Q: The target is a quercetin dioxygenase-like cupin family protein from Clostridium, and the binder is a 73-residue miniprotein.
Target sequence: MFCFNKDVEFEILDENTKRKVLVHDEKMMAVEVHFKKVTNNVETHSHIHDQLSYVLKGSFKFIVGDKSEIVREGDTIFMPSNIPHGCIVLEDNSIVYDVFTPERKDFLKNN
Starting binder sequence: RSMSVAEQIFEEAERVYEAIAENKNISPELAERARDILEVAQYRLSEGSASEEDLESQLEVLEEILEELKKQQ

Predicted complex (target, then binder):
Amino acid sequence: MFCFNKDVEFEILDENTKRKVLVHDEKMMAVEVHFKKVTNNVETHSHIHDQLSYVLKGSFKFIVGDKSEIVREGDTIFMPSNIPHGCIVLEDNSIVYDVFTPERKDFLKNN
Amino acid sequence: RSMSVAEQIFEEAERVYEAIAENKNISPELAERARDILEVAQYRLSEGSASEEDLESQLEVLEEILEELKKQQ
């Protein structure tokens, strides 16, 4: 099954963050998250989904449980189910590509 | 003689970082954040990929950190 990025509209999450839900089915979901500006704080969260992230552009400080690292274009991060995690944006216009398994039903628009 | 605009912005960011780092009451988390910002800026400058716009944005965040620390005194 194919999802063409140019055909997907961004969902605005807040003043700094927008997201595209890309290809998905019940087993997994791909998401692209764009950040406009460097941030100076982080909010951590957790979810039942395993998450793989790939940095497409820019730089982040990723926090996974009690560990953290600076990651850049080409780097990958694995966030196991229910482990608190978050990121701090370290460069303007940073982009991360996230894969969740199973799919994030909460990212799907109702109706 | 001439330093690039990007190098000039980075030198200012270093000065602001040094002022942040001299604060004895700074939280470890905030100190690490300031260090991380400077580290990314330095990496891009050394790689030859630093943009003036990105460096200005990073400098602004460091300045905000410093101003917040001054308010806590």
Structures and binding alike are computed here by a prediction model; no assay has measured them. The first round tries V40F. What does the valine do before the change?

A: Val40 is on the binder's second helix, against the target's Ser59, Ile70, Leu90 and Glu91. With phenylalanine there, predicted affinity decreases sharply, and the starting design remains the best so far. The model no longer settles on a placement for the binder, so there are no new contacts to read. A likely reason is size: the bulky aromatic ring may not fit where a compact valine did.

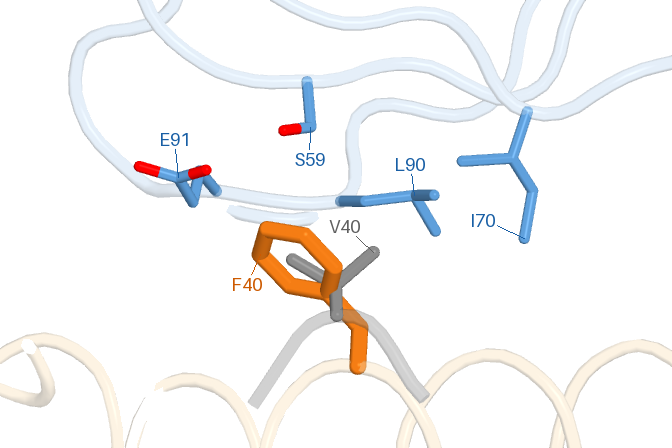
Close-up of V40F, with the old side chain in gray, the new one in orange and the target's Ser59, Ile70, Leu90 and Glu91 in blue. Dashes in these pictures mark polar contacts in a single prediction; only those that persist from model to model count as bonds in the text.

Q: The next round goes to the first helix, with R15K. Does Arg15 touch the target?

A: It has no steady contact with it. Even so, the variant scores above the best design so far and replaces it, so Lys15 is carried forward. The lysine doesn't reach the target either. Elsewhere, the binder's Glu60 now lies near the target's Asp92, an unhelpful pairing of like charges, while the binder's Asp54 is no longer close to Glu91. Arginine and lysine are both positively charged, and the contacts don't explain the gain.

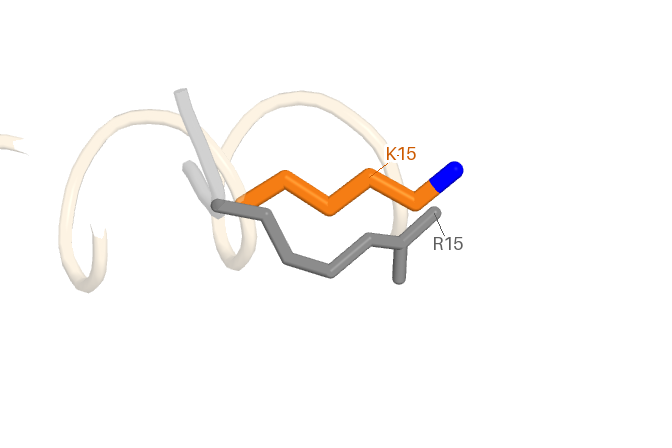
Close-up of R15K, with no target residue near enough to be drawn.

Q: Now four mutations are made together: I37K + E39K + Y43F + E60M. What is being replaced?

A: On the second helix, Ile37 only grazes the target's Val38 and Leu90, Glu39 lies against Ile70, and Tyr43 rests on Arg72. Glu60, on the third helix, sits near Asp92. The set is strongly disfavored by the calculation, and the best design so far stands. No reliable placement comes out, so the new side chains can't be assigned contacts. Two added lysines may be unwelcome in a region that includes the target's Arg72, but with four changes at once, none can be singled out.

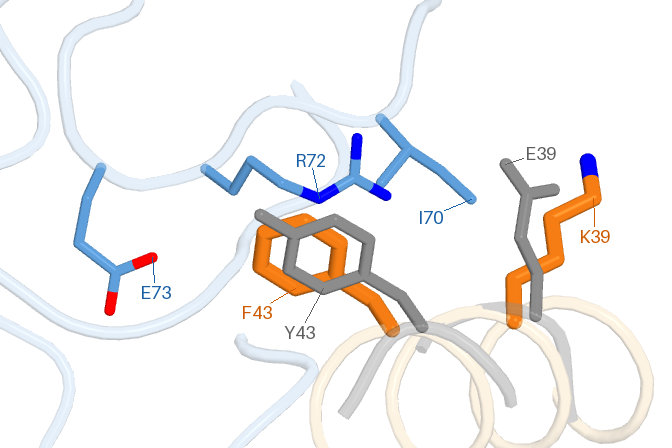
Close-up of E39K and Y43F laid onto the earlier design's pose, with the target's Ile70, Arg72 and Glu73.

Q: What about a single mutation on the third helix, S57Y?

A: Ser57 makes only slight contact with the target's Asp92. Its replacement by tyrosine is predicted to bind far more weakly, so serine stays. The model loses its grip on where the binder sits, and no contacts can be listed for the tyrosine. The probable problem is bulk, since tyrosine puts a large aromatic side chain where a very small one had been.

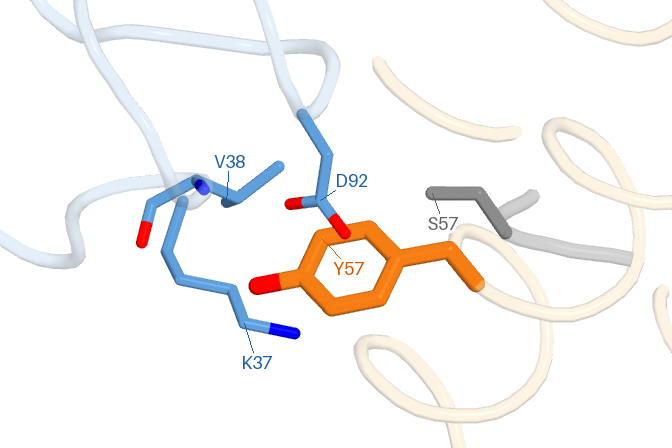
Close-up of S57Y laid onto the earlier design's pose, with the target's Lys37, Val38 and Asp92.

Q: Another group follows: D36V + E39D + R44K + D54R. What do these four residues contribute?

A: Asp36 forms a salt bridge with the target's Lys61 and also lies against Ile70 and Leu90. Glu39 touches Ile70, and Arg44 forms salt bridges with the target's Glu73 and Glu91. Asp54 just brushes the target's Lys57. The combination scores far below the best design so far and is dropped. Again the binder has no dependable position. Valine can't replace Asp36's charge opposite Lys61, which may be part of the trouble, but the round doesn't separate the four effects.

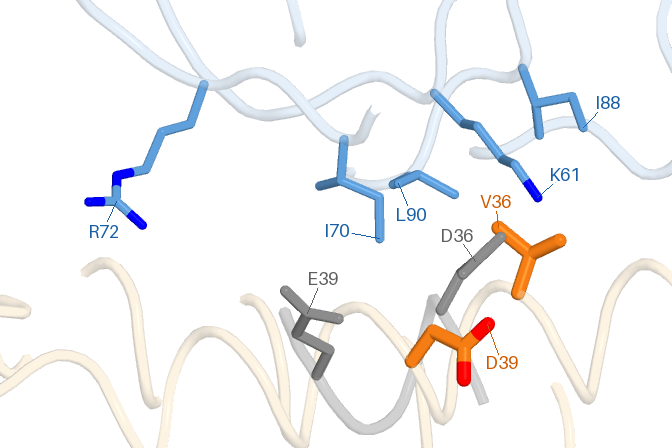
Close-up of D36V and E39D, with the target's Lys61, Ile70, Arg72, Ile88 and Leu90.

Q: Lys61 has a second acidic partner in the binder. What happens with E32M?

A: Glu32, on the second helix, forms its own salt bridge with the target's Lys61. Once it becomes methionine, predicted affinity drops by a large margin, and glutamate is kept. The predicted complex is too uncertain to show what the methionine touches. The simplest inference concerns charge: methionine is neutral and can't pair with a lysine as glutamate does.

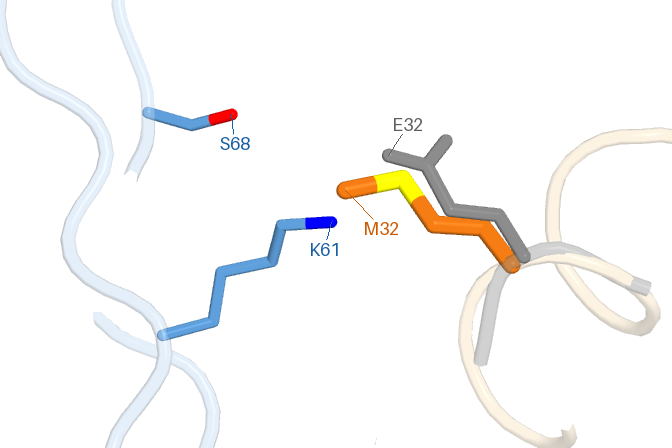
Close-up of E32M laid onto the earlier design's pose, with the target's Lys61 and Ser68.

Q: Position 40 comes up again, this time with V40P. What is Val40 touching now?

A: In the current best design it meets the target's Ser59, Leu90 and Glu91. Proline there is heavily disfavored by the calculation, and valine remains. No trustworthy arrangement of the two proteins emerges. Proline is small enough, but it tends to disrupt the middle of a helix, and this helix carries much of the interface. That is a different likely fault from the phenylalanine's bulk.

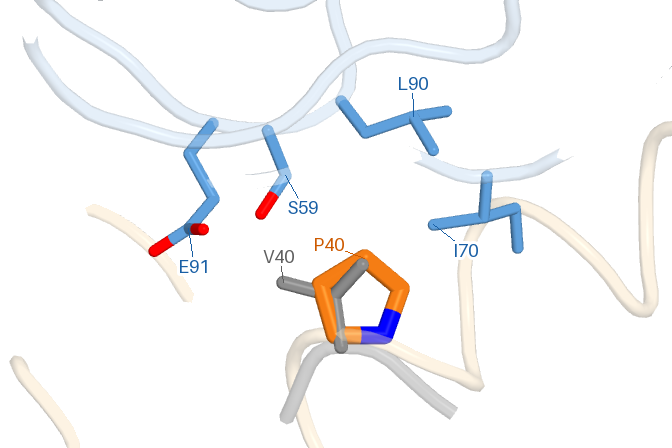
Close-up of V40P, with the target's Ser59, Ile70, Leu90 and Glu91.

Q: D54T changes an acidic residue on the third helix. How does it turn out?

A: Asp54 has only a fleeting contact with the target's Lys57. The threonine variant is predicted to bind more tightly than the best design so far and takes its place, so Thr54 is carried forward. The new side chain merely skims the target's Glu91. Since Glu91 and Asp92 are both acidic, losing a negative charge nearby may ease repulsion, though such a light contact is thin evidence.

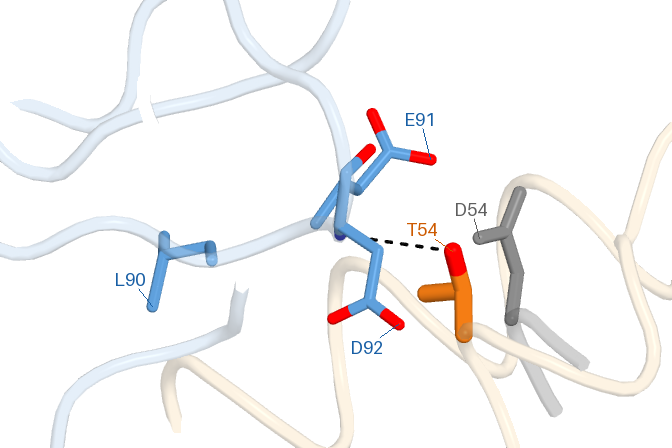
Close-up of D54T, with the old binder laid onto the new pose and the target's Leu90, Glu91 and Asp92.

Q: Does the neighboring mutation E56K matter, given that it reverses a charge?

A: Glu56 is on the third helix but has no steady contact with the target. The prediction is essentially unchanged, so the mutation isn't adopted. Lys56 finds no steady partner on the target either, which fits the flat result.

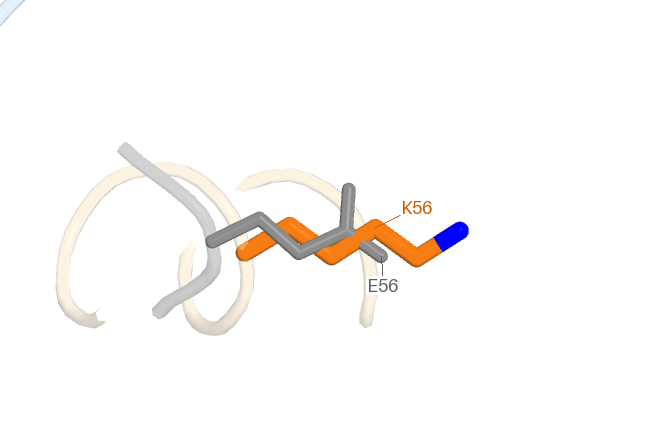
Close-up of E56K, with the old binder laid onto the new pose and no target residue near enough to be drawn.

Q: R44E also reverses a charge, but at the interface. What does Arg44 hold on to?

A: It forms salt bridges with the target's Glu73 and Glu91. The glutamate variant scores far below the best design so far, and arginine is retained. Glu44 still lies against the target's Glu91, but now as a like charge. The binder's Glu39 gains a salt bridge with Arg72, while its Val61 loses contact with Val38. Swapping attraction for repulsion beside Glu91 is the likely cause, and the new bridge doesn't make up for it.

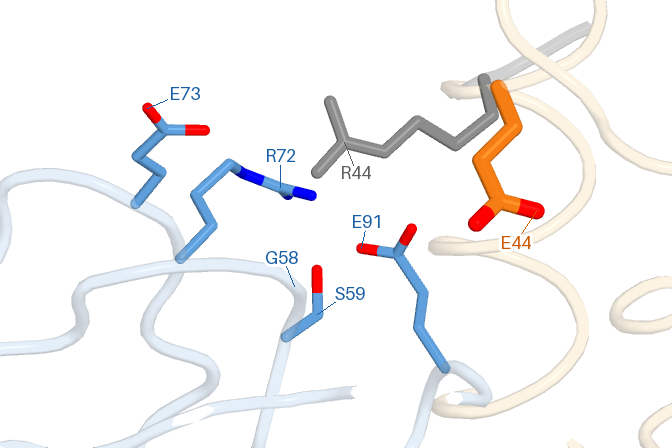
Close-up of R44E, with the target's Gly58, Ser59, Arg72, Glu73 and Glu91.

Q: Next is R33N, again on the second helix. What would the arginine be giving up?

A: Arg33 lies against the target's Asn40 and hydrogen-bonds to both its side chain and its backbone. Despite that, the asparagine variant is favored by the calculation and becomes the best design so far, with Asn33 carried forward. Asn33 keeps its contact with the target's Asn40 but shows neither hydrogen bond. The contacts alone would suggest a loss, so they don't explain the gain. At most, they show that a shorter, uncharged polar residue is accepted here.

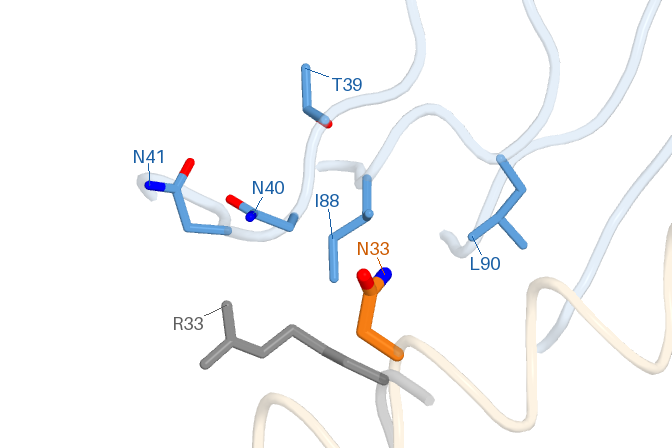
Close-up of R33N, with the target's Thr39, Asn40, Asn41, Ile88 and Leu90.

Q: A group of four follows: A6L + R35K + L38M + E56R. Do any of these touch the target?

A: None has a steady contact: Ala6 is on the first helix, Arg35 and Leu38 on the second, and Glu56 on the third. Together the mutations raise predicted affinity, and all four are carried forward. The new side chains don't reach the target steadily either. Other binder residues shift, though. Val40 regains Ile70, and Glu53 comes up against Asp92 despite their like charges. Gln58 loses a hydrogen bond to Glu91, and Glu60 leaves both Lys37 and Asp92. This mixture of gains and losses doesn't explain the result, and no single mutation can take the credit.

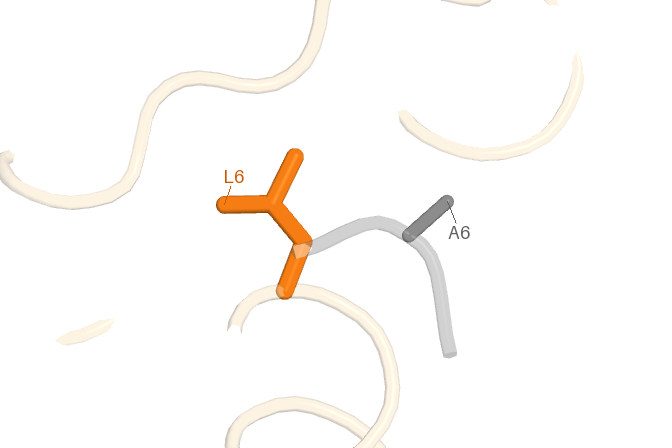
Close-up of A6L, with no target residue near enough to be drawn.

Q: D36Q now tests position 36 by itself. What is at stake?

A: Asp36 forms its salt bridge with the target's Lys61 and contacts Ile70 and Leu90. With glutamine, the design is predicted to bind much more weakly, so aspartate stays. The binder can no longer be placed with any confidence. Glutamine is polar but uncharged, so the loss of the charge pairing with Lys61 is the probable reason.

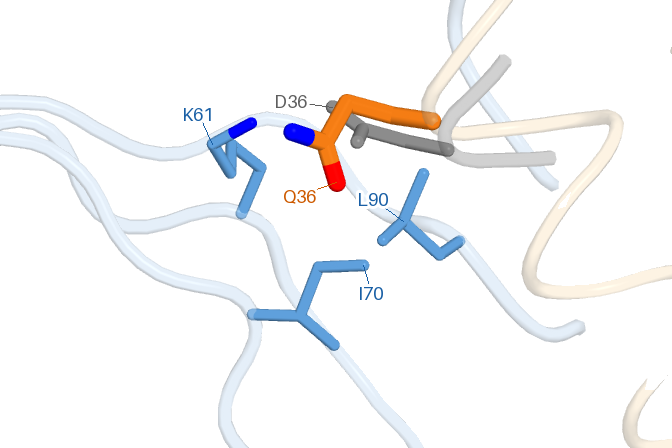
Close-up of D36Q laid onto the earlier design's pose, with the target's Lys61, Ile70 and Leu90.

Q: What if the acid at 36 is kept but lengthened, in the set D36E + E39L + Y43S + V61A?

A: Besides Asp36's contacts, this set affects Glu39 on Ile70, Tyr43 on Arg72, and Val61 on Val38 and Asn40. Predicted affinity falls steeply, and the set is rejected. Glu36 keeps the salt bridge with Lys61 and the contacts with Ile70 and Leu90. Leu39, however, has no steady contact, Ser43 only glances off Arg72, and Ala61 keeps Val38 but not Asn40. Elsewhere, Val40 loses Ile70, and Thr54 and Ser57 lose hydrogen bonds to Asp92's backbone and Lys37. A new salt bridge from the binder's Glu47 to Arg72 doesn't offset this. Smaller side chains at 43 and 61 may cost contact, but the effects can't be separated.

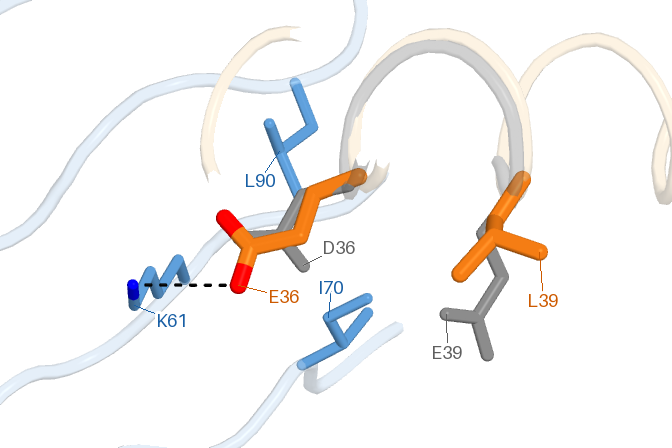
Close-up of D36E and E39L, with the target's Lys61, Ile70 and Leu90.

Q: Back on the first helix, what does E14Q do?

A: Glu14 has no steady contact with the target. The calculation sees no real difference, and the best design so far is kept. Gln14 is equally uninvolved, so removing the charge there has no visible consequence at the interface.

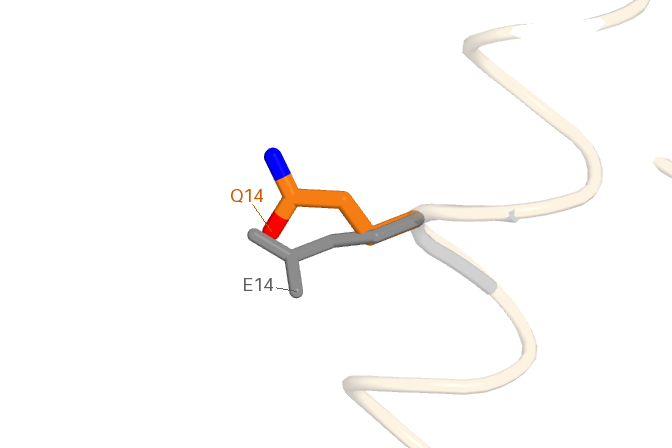
Close-up of E14Q, with no target residue near enough to be drawn.

Q: And E11A, on the same helix?

A: Glu11 doesn't contact the target steadily either. The alanine variant scores level with the best design so far and isn't carried forward. Ala11 makes no steady contact, so the result is again what a position away from the interface would be expected to give.

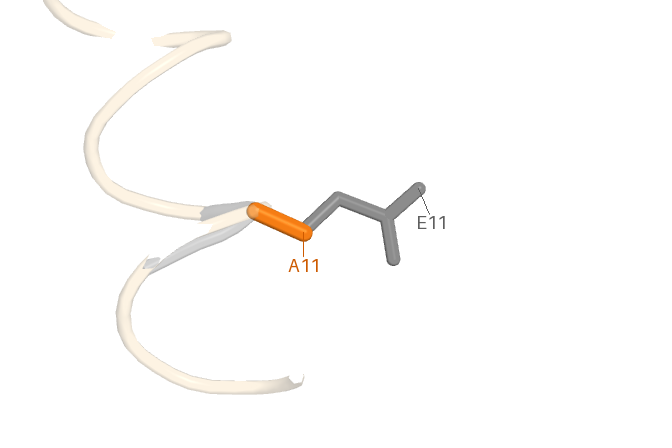
Close-up of E11A, with no target residue near enough to be drawn.

Q: Which design is the overall best?

A: It is the one reached with A6L + R35K + L38M + E56R, which also carries R15K, D54T and R33N. It is predicted to bind far more tightly than the starting design.
Final binder sequence: RSMSVLEQIFEEAEKVYEAIAENKNISPELAENAKDIMEVAQYRLSEGSASEETLRSQLEVLEEILEELKKQQ

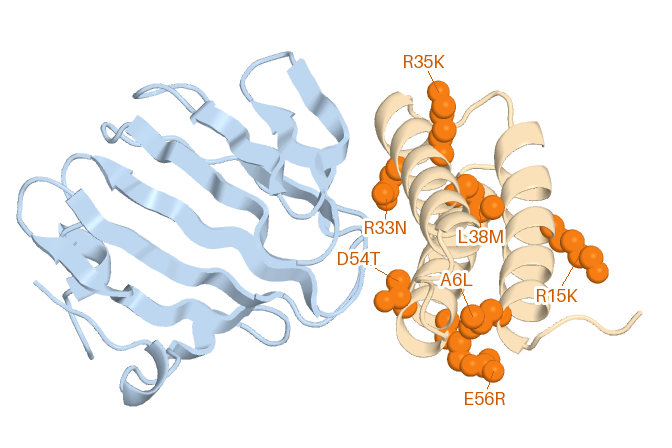
The whole final complex, with the target in pale blue, the binder in pale orange and the side chains that differ from the start as orange spheres.

Q: What does this target want from a binder?

A: The predictions favor a second helix with acids facing the target's Lys61. Glu32 and Asp36 both pair with it, and neutral replacements made alone at either position fall far behind. Position 40 favors a compact, helix-friendly residue such as valine against Ile70 and Leu90, and neither phenylalanine nor proline serves. Position 44 calls for a positive charge facing Glu73 and Glu91. Glutamate fails there, while lysine was tried only within a losing group.

Glu39 on Ile70 and Tyr43 on Arg72 look worth keeping, but their replacements were tested only in groups, so their individual value is uncertain. The same caution applies to Val61 beside Val38 and Asn40. At position 33, asparagine is preferred to arginine, for reasons the contacts don't reveal.

On the third helix, the predictions favor small, polar residues near the acidic Glu91 and Asp92: serine rather than tyrosine at 57, and threonine rather than aspartate at 54. Gln58, never varied, hydrogen-bonds to the backbone of Leu90. Extra negative charge near those acids is best avoided as a rule, though Glu53 sits close to Asp92 in the final design.

Positions away from the interface are more forgiving, as 11 and 14 show, but not always neutral: R15K helps without touching the target. The main things to avoid are lost or reversed charges at the salt bridges, bulky rings at 40 and 57, and proline within the second helix.